# Tuning a minibinder against a bacterial transcription regulator

The target is a transcription regulator from Pseudomonadota, or possibly one domain of it. Its binding site is a largely hydrophobic helical surface bordered by loops and charged side chains.

Target sequence: MEAVLAQTTGFFQERPADRRLATVFTSVWVHRMRDRDAPPVVITPDATIDLQWIDGRFRIAGPDREPQIETLPSGTTIVGLRFRPGAAAGWLGVPASQIVGERLDLGDLWGMRARHLAGNVRAVPDLAGMVGQLQKAIGAHTQDHHHAPDAVMGFAFDVIDRGLPADKPLVPFLLRTLHMSERTLRRRFEGSFGYGPKTLDRILRFHRYRRLRQASSDTSVAVLAIEAGYADQAHLIRESRRLSGITPAALVAAGV

Starting minibinder, 89 residues: MDKEFKQILAYFMMYLIKSAGNEDKFKKFMEENGAGEAFKKLKSSFDKFEGSSSLKDSIDPELNDDIDEILDFLRKFLRDNMGIDFSEN

Here is the predicted structure of the unmutated complex.
Amino acid sequence: MEAVLAQTTGFFQERPADRRLATVFTSVWVHRMRDRDAPPVVITPDATIDLQWIDGRFRIAGPDREPQIETLPSGTTIVGLRFRPGAAAGWLGVPASQIVGERLDLGDLWGMRARHLAGNVRAVPDLAGMVGQLQKAIGAHTQDHHHAPDAVMGFAFDVIDRGLPADKPLVPFLLRTLHMSERTLRRRFEGSFGYGPKTLDRILRFHRYRRLRQASSDTSVAVLAIEAGYADQAHLIRESRRLSGITPAALVAAGV
Amino acid sequence: MDKEFKQILAYFMMYLIKSAGNEDKFKKFMEENGAGEAFKKLKSSFDKFEGSSSLKDSIDPELNDDIDEILDFLRKFLRDNMGIDFSEN
Repeated sequence: MEAVLAQTTGFFQERPADRRLATVFTSVWVHRMRDRDAPPVVITPDATIDLQWIDGRFRIAGPDREPQIETLPSGTTIVGLRFRPGAAAGWLGVPASQIVGERLDLGDLWGMRARHLAGNVRAVPDLAGMVGQLQKAIGAHTQDHHHAPDAVMGFAFDVIDRGLPADKPLVPFLLRTLHMSERTLRRRFEGSFGYGPKTLDRILRFHRYRRLRQASSDTSVAVLAIEAGYADQAHLIRESRRLSGITPAALVAAGV
Repeated sequence: MDKEFKQILAYFMMYLIKSAGNEDKFKKFMEENGAGEAFKKLKSSFDKFEGSSSLKDSIDPELNDDIDEILDFLRKFLRDNMGIDFSEN
């Protein structure tokens, strides 16, 4: 069975995290695989780290540098809590560099504490109720074990995500703005995001293109490539293949 | 240094002040130094930055005339009240 993009099969929905989680998590999302013949899914790098709930256990989806292929049984439901940029390492107790490309049972990081947290999630039969119970358990844990997000790295993420002007080289700009050496900047980025500023910029530039495309169906790919910060359309096409496995035109056709 | 860079640097400094819970203290500091109007411009511009999805849309031309003075106040406040030194060294 041919692999497909994760958001083109089954059911997917994302909304803001509840108030009690919002200092650490941006959003909660749900992905339910099709009831039959669920294909393997391609997960495109998106600079996120997620705390996931699957089959009664917590899993950490680390940051990805390259597309991931995941096969899950038909009818599987994943509920994810997306870490705010700069928040994951403190909450998890490990730098993001240790979990790049990984999908780890939380028990591998926390031992018995992971089982205790999972035990706080009351079992309910409906999806909306399950999402509510997960947010309650995680919210209570987060408030009892507060780990302040890295505000400097959160700001750095926001600046890169918005996109620098074409005449502003990324690394020199960050070094001056954040008042850091290059060694310190790289170390901090790897701890918070799992990779350095140039890799983060590459990933976020692609998602900036996708946002622009979704906002404007009539604008050419070539114009949107320039607006997103690519040198030209060919540059965008190469990065689209690298990060998602398909072309920008194929992404439009798939509805993503 | 160009005006766009200076504004983003000012937003970073405001972000640090706000994250530490010091925004009201910084407001008072600027008002006591006769810079209350400059603070209002900075605050308005920073709020637009926080609500914006694009860095280009975050740049406020009305802040440009005051930006060097604003950066001087931000540097002094961060150094004297938070121990953060944005010196050239």

On the target, A151, V152, F155, V159, F173 and L178 supply the nonpolar surface, while R162, D167, K168, R176, T177 and H179 offer polar groups. All structures and outcomes here come from computational prediction, and none has been confirmed by experiment. Each variant is built on and compared with the current lead, the best design so far.

## 1. F5D

Problem: Binder F5, in helix 1, rests against target F173, R176 and T177. Where does the F5D variant land relative to the starting design?

Solution: On par in predicted binding, so the start remains the current lead. D5 forms salt bridges with target K168 and R176 and still touches F173. Charge pairing may roughly repay the loss of the ring.

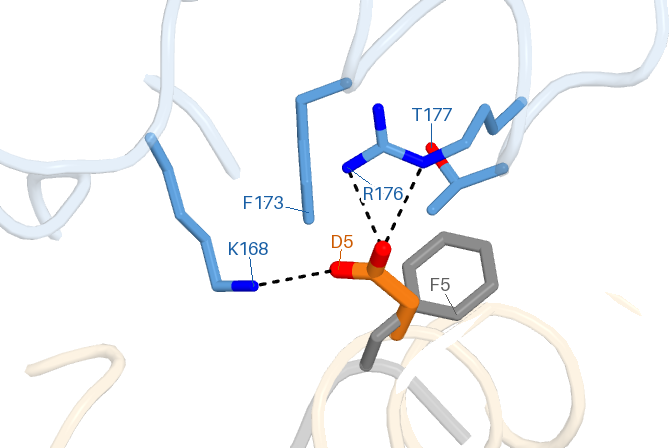
F5D, with the old side chain gray, the new one orange, and target K168, F173, R176 and T177 blue. Throughout, dashed lines are the polar contacts of just the one model drawn; the discussion ignores those that don't recur across predictions.

## 2. L16I

Problem: Binder L16, in helix 1, only grazes target V152. True or false: L16I weakens predicted binding.

Solution: True, and L16 stays. The variant cannot be placed on the target with confidence, so contacts offer no explanation. Isoleucine branches close to the backbone and may suit this helix less well.

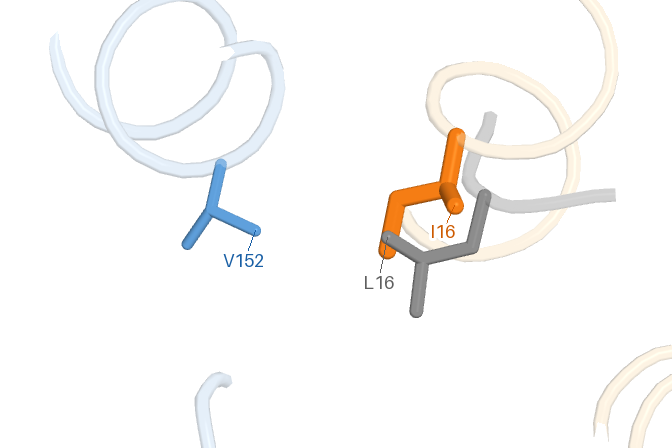
L16I beside target V152.

## 3. L9Q

Problem: Binder L9, in helix 1, makes slight contact with target T177. Is binding up, down or flat after L9Q?

Solution: Up, by prediction, and L9Q joins the current lead. Q9 brushes target R176 and T177, while binder E4 loses its salt bridge to target K168 and binder L55 leaves target L164. These contacts do not explain the gain, though an amide may suit this polar edge better than leucine.

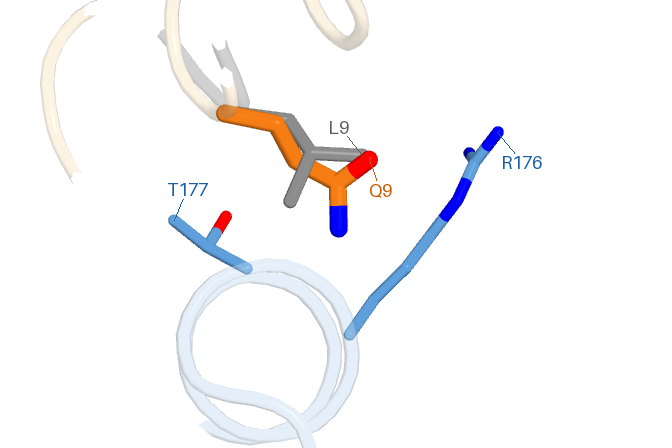
L9Q beside target R176 and T177.

## 4. F12Y

Problem: Binder F12, in helix 1, nestles among target V152, F155 and L178. How does F12Y compare with the current lead in affinity?

Solution: It is predicted to fall far short, so F12 stays. Y12 touches the same residues, although binder L55 loses contact with target R162. The added hydroxyl is probably costly to bury in such nonpolar surroundings.

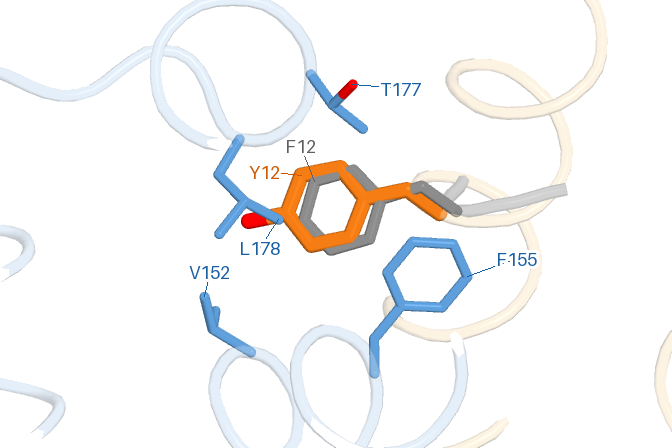
F12Y with target V152, F155, T177 and L178.

## 5. I8V

Problem: Binder I8, in helix 1, lies against target F155 and F173. Is I8V a good or bad idea for binding?

Solution: Neither, really. Modelled binding holds steady, and I8 stays. Valine reaches the same rings, which may be why the lost carbon matters little. Binder Q9 gains a hydrogen bond to the backbone of target R176, while binder Y15 parts from target G154.

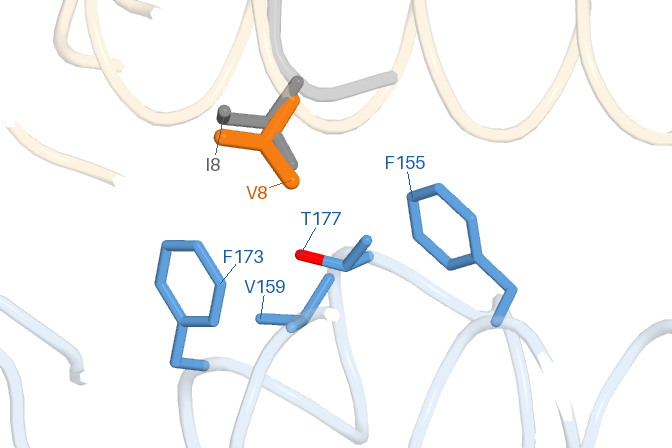
I8V with target F155, V159, F173 and T177.

## 6. F12V

Problem: Say we put F12V into the binder, replacing the ring that meets target V152, F155 and L178. Gain, loss or no real change?

Solution: A large predicted loss, and F12 is retained. No reliable bound arrangement emerges. Valine is probably too small to fill the space, which, taken with F12Y, suggests a need for both bulk and a nonpolar tip.

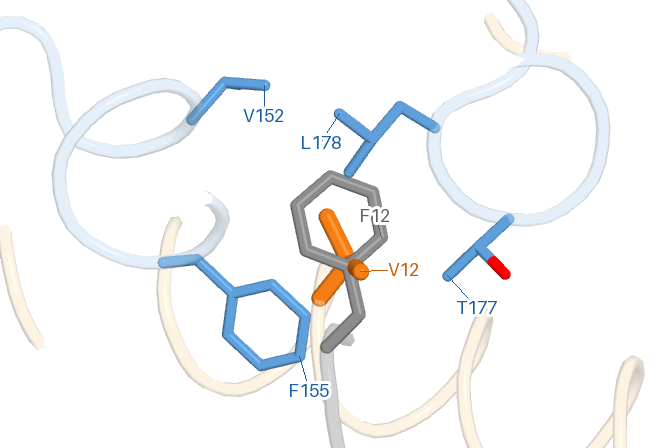
F12V with target V152, F155, T177 and L178.

## 7. A38K

Problem: Binder A38, in helix 3, has no consistent contact with the target. Where does A38K land relative to the current lead?

Solution: On par in the prediction, and it is not kept. Lysine finds no lasting partner either, probably because the position lies away from the interface.

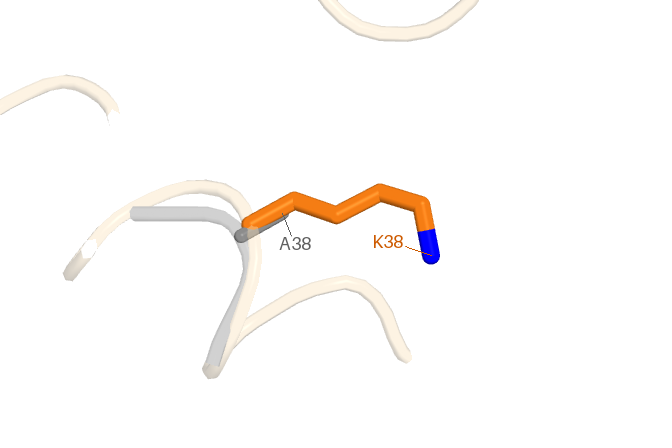
A38K, with no target residue near enough to draw.

## 8. F5Y

Problem: In the current lead, binder F5 leans on target R176 and T177. True or false: F5Y weakens binding.

Solution: False; predicted binding barely shifts, and the lead is unchanged. Y5 keeps those contacts and hydrogen-bonds to the backbone of target R176, while binder Y15 loses target G154. The new bond may do little more than replace one to water.

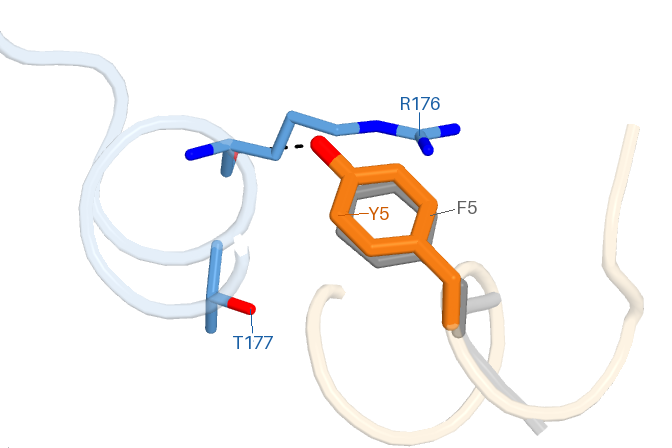
F5Y beside target R176 and T177.

## 9. F5D

Problem: Binder F5 sits against target R176 and T177, one helical turn from binder Q9. Is binding up, down or flat after F5D in this setting?

Solution: Up, by a large predicted margin, making F5D+L9Q the current lead. D5 forms salt bridges with target K168 and R176 and touches F173. Binder I8 gains contact with target T177, binder Q9 hydrogen-bonds to the backbone of target R176, and binder S52 hydrogen-bonds to target R162.

D5 has the same partners in variant 1, which differs only in lacking L9Q. The substitutions therefore seem to cooperate, perhaps because aspartate holds target R176 where the glutamine can reach its backbone.

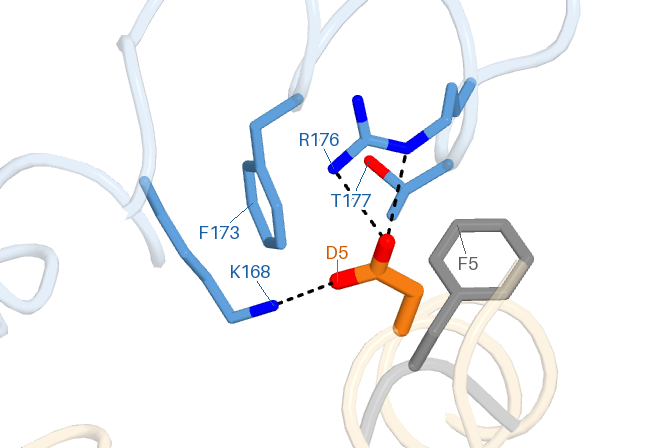
F5D with target K168, F173, R176 and T177.

## 10. E4D

Problem: Binder E4, in helix 1, lies along target K168 and forms a salt bridge with it. How does E4D compare with the current lead in affinity?

Solution: The predictions match closely, and E4 stays. The shorter D4 has no steady partner. Binder S52 loses its hydrogen bond to target R162, and binder F49 gains contact with target V159. The salt bridge may be dispensable because binder D5 also pairs with target K168.

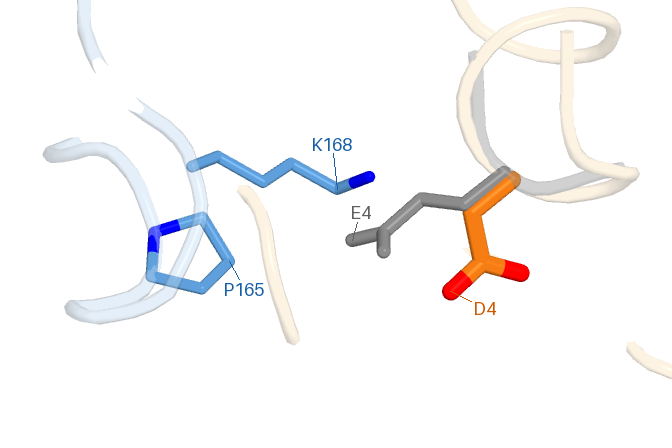
E4D beside target P165 and K168.

## 11. S87Y

Problem: Binder S87, in a loop near the chain's end, skims target H179. Is S87Y a good or bad idea for binding?

Solution: Neither; computed binding holds steady, and S87 stays. Tyrosine also just grazes target H179, so its ring apparently adds little buried surface.

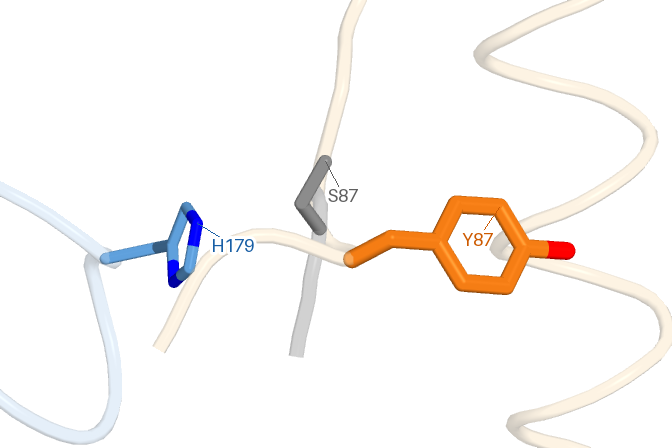
S87Y beside target H179.

## 12. K56S

Problem: Binder K56 sits in a loop without any lasting target contact. Say we introduce K56S: gain, loss or no real change?

Solution: No real change is predicted, and K56 stays. Serine likewise engages nothing on the target, suggesting that this charge contributes little.

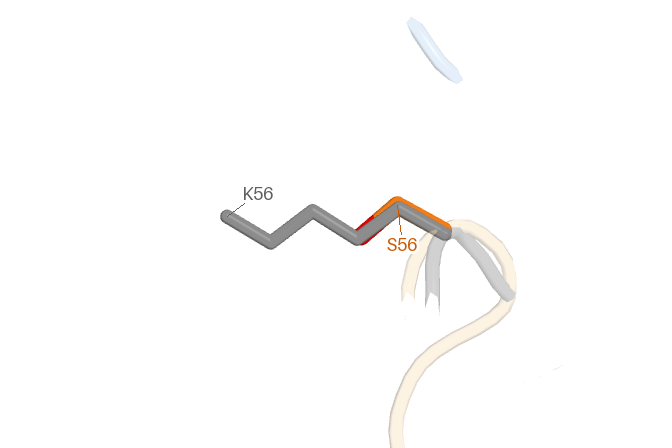
K56S, with no target residue near enough to draw.

## 13. F49A

Problem: Binder F49, in helix 3, presses on target F155 and R162, and its backbone hydrogen-bonds to that arginine. Where does F49A land relative to the current lead?

Solution: Far below it in predicted binding, so F49 stays. Alanine keeps only the backbone bond. Target R162 also loses its hydrogen bond with binder S52 and its contact with binder L55. The ring probably both covers target F155 and steadies the arginine against the binder's loop.

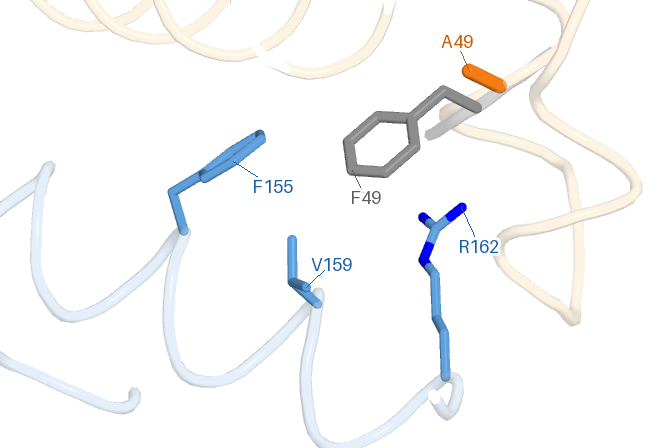
F49A with target F155, V159 and R162.

## 14. Q9N

Problem: Binder Q9 hydrogen-bonds to the backbone of target R176 and T177 and rests on T177. True or false: Q9N weakens binding.

Solution: False; modelled binding hardly moves, and Q9 stays. N9 hydrogen-bonds to target H179 and the T177 backbone. Binder L16 gains contact with target A151, and target R162 trades its bond with binder S52 for one with the backbone of binder E50. Either amide seems able to find partners here.

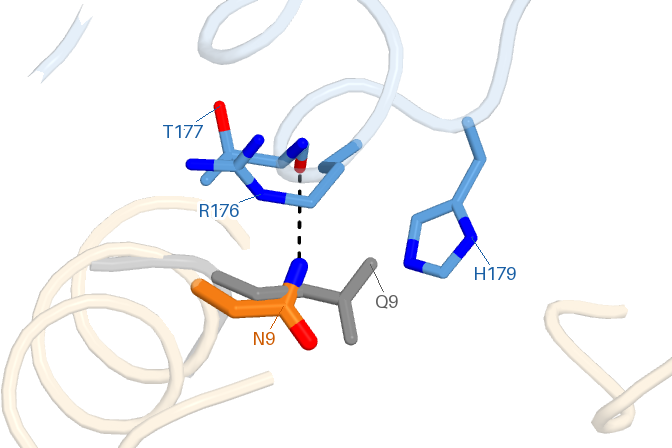
Q9N with target R176, T177 and H179.

## 15. I8F

Problem: Binder I8 now contacts target F155, F173 and T177. Is binding up, down or flat after I8F?

Solution: Up in the prediction, and I8F joins the current lead. F8 lies against target K168 and F173. Binder F12 gains target T177 and binder F49 gains target V159, while binder D5, Y11 and S52 lose contacts with target F173, F155 and R162, respectively. Binder E4 also nears the like-charged target D167. The larger ring may fit well between an aromatic neighbor and lysine's hydrocarbon stem, though so many shifts leave the cause uncertain.

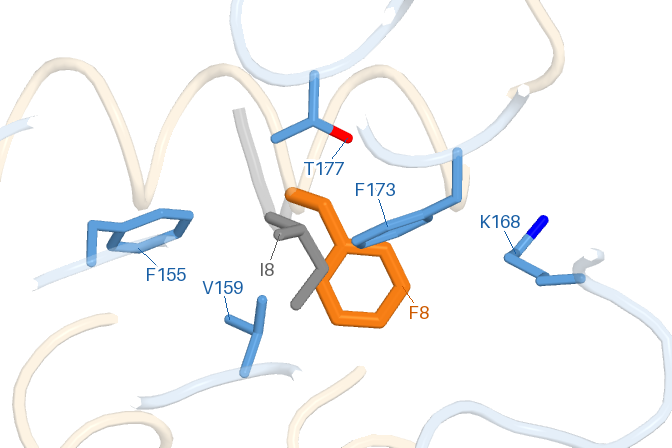
I8F with target F155, V159, K168, F173 and T177.

## What this target wants

The best design overall is F5D+I8F+L9Q. It ranks far above the start in predicted binding, and its interface is modelled with confidence.

Final sequence: MDKEDKQFQAYFMMYLIKSAGNEDKFKKFMEENGAGEAFKKLKSSFDKFEGSSSLKDSIDPELNDDIDEILDFLRKFLRDNMGIDFSEN

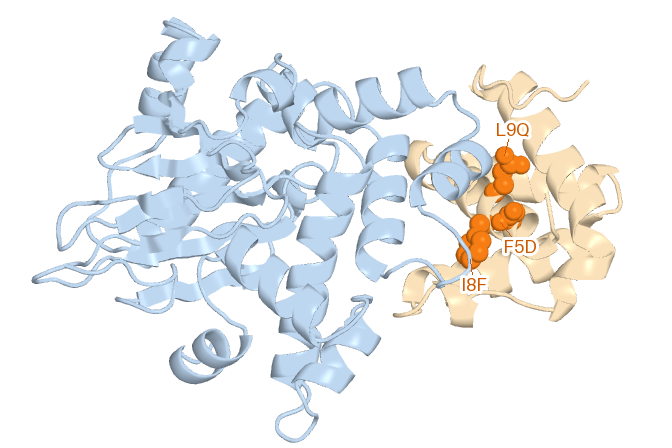
The final complex, with the target pale blue, the binder pale orange, and side chains that differ from the start as orange spheres.

The predictions favor phenylalanine at binder positions 12 and 49, both against target F155, and at position 8, against target K168 and F173. At the polar edge, they favor aspartate at binder position 5, pairing with target K168 and R176, together with an amide at position 9 that can reach the target's backbone. Glutamine and asparagine serve about equally there.

They disfavor shrinking binder F12 or F49, adding a hydroxyl to F12, and replacing L16 with isoleucine. The substitutions tried at binder positions 4, 38, 56 and 87 make little difference. Overall, the predictions favor closely fitted nonpolar rings on the hydrophobic surface, with an acid and an amide working together at its positively charged rim.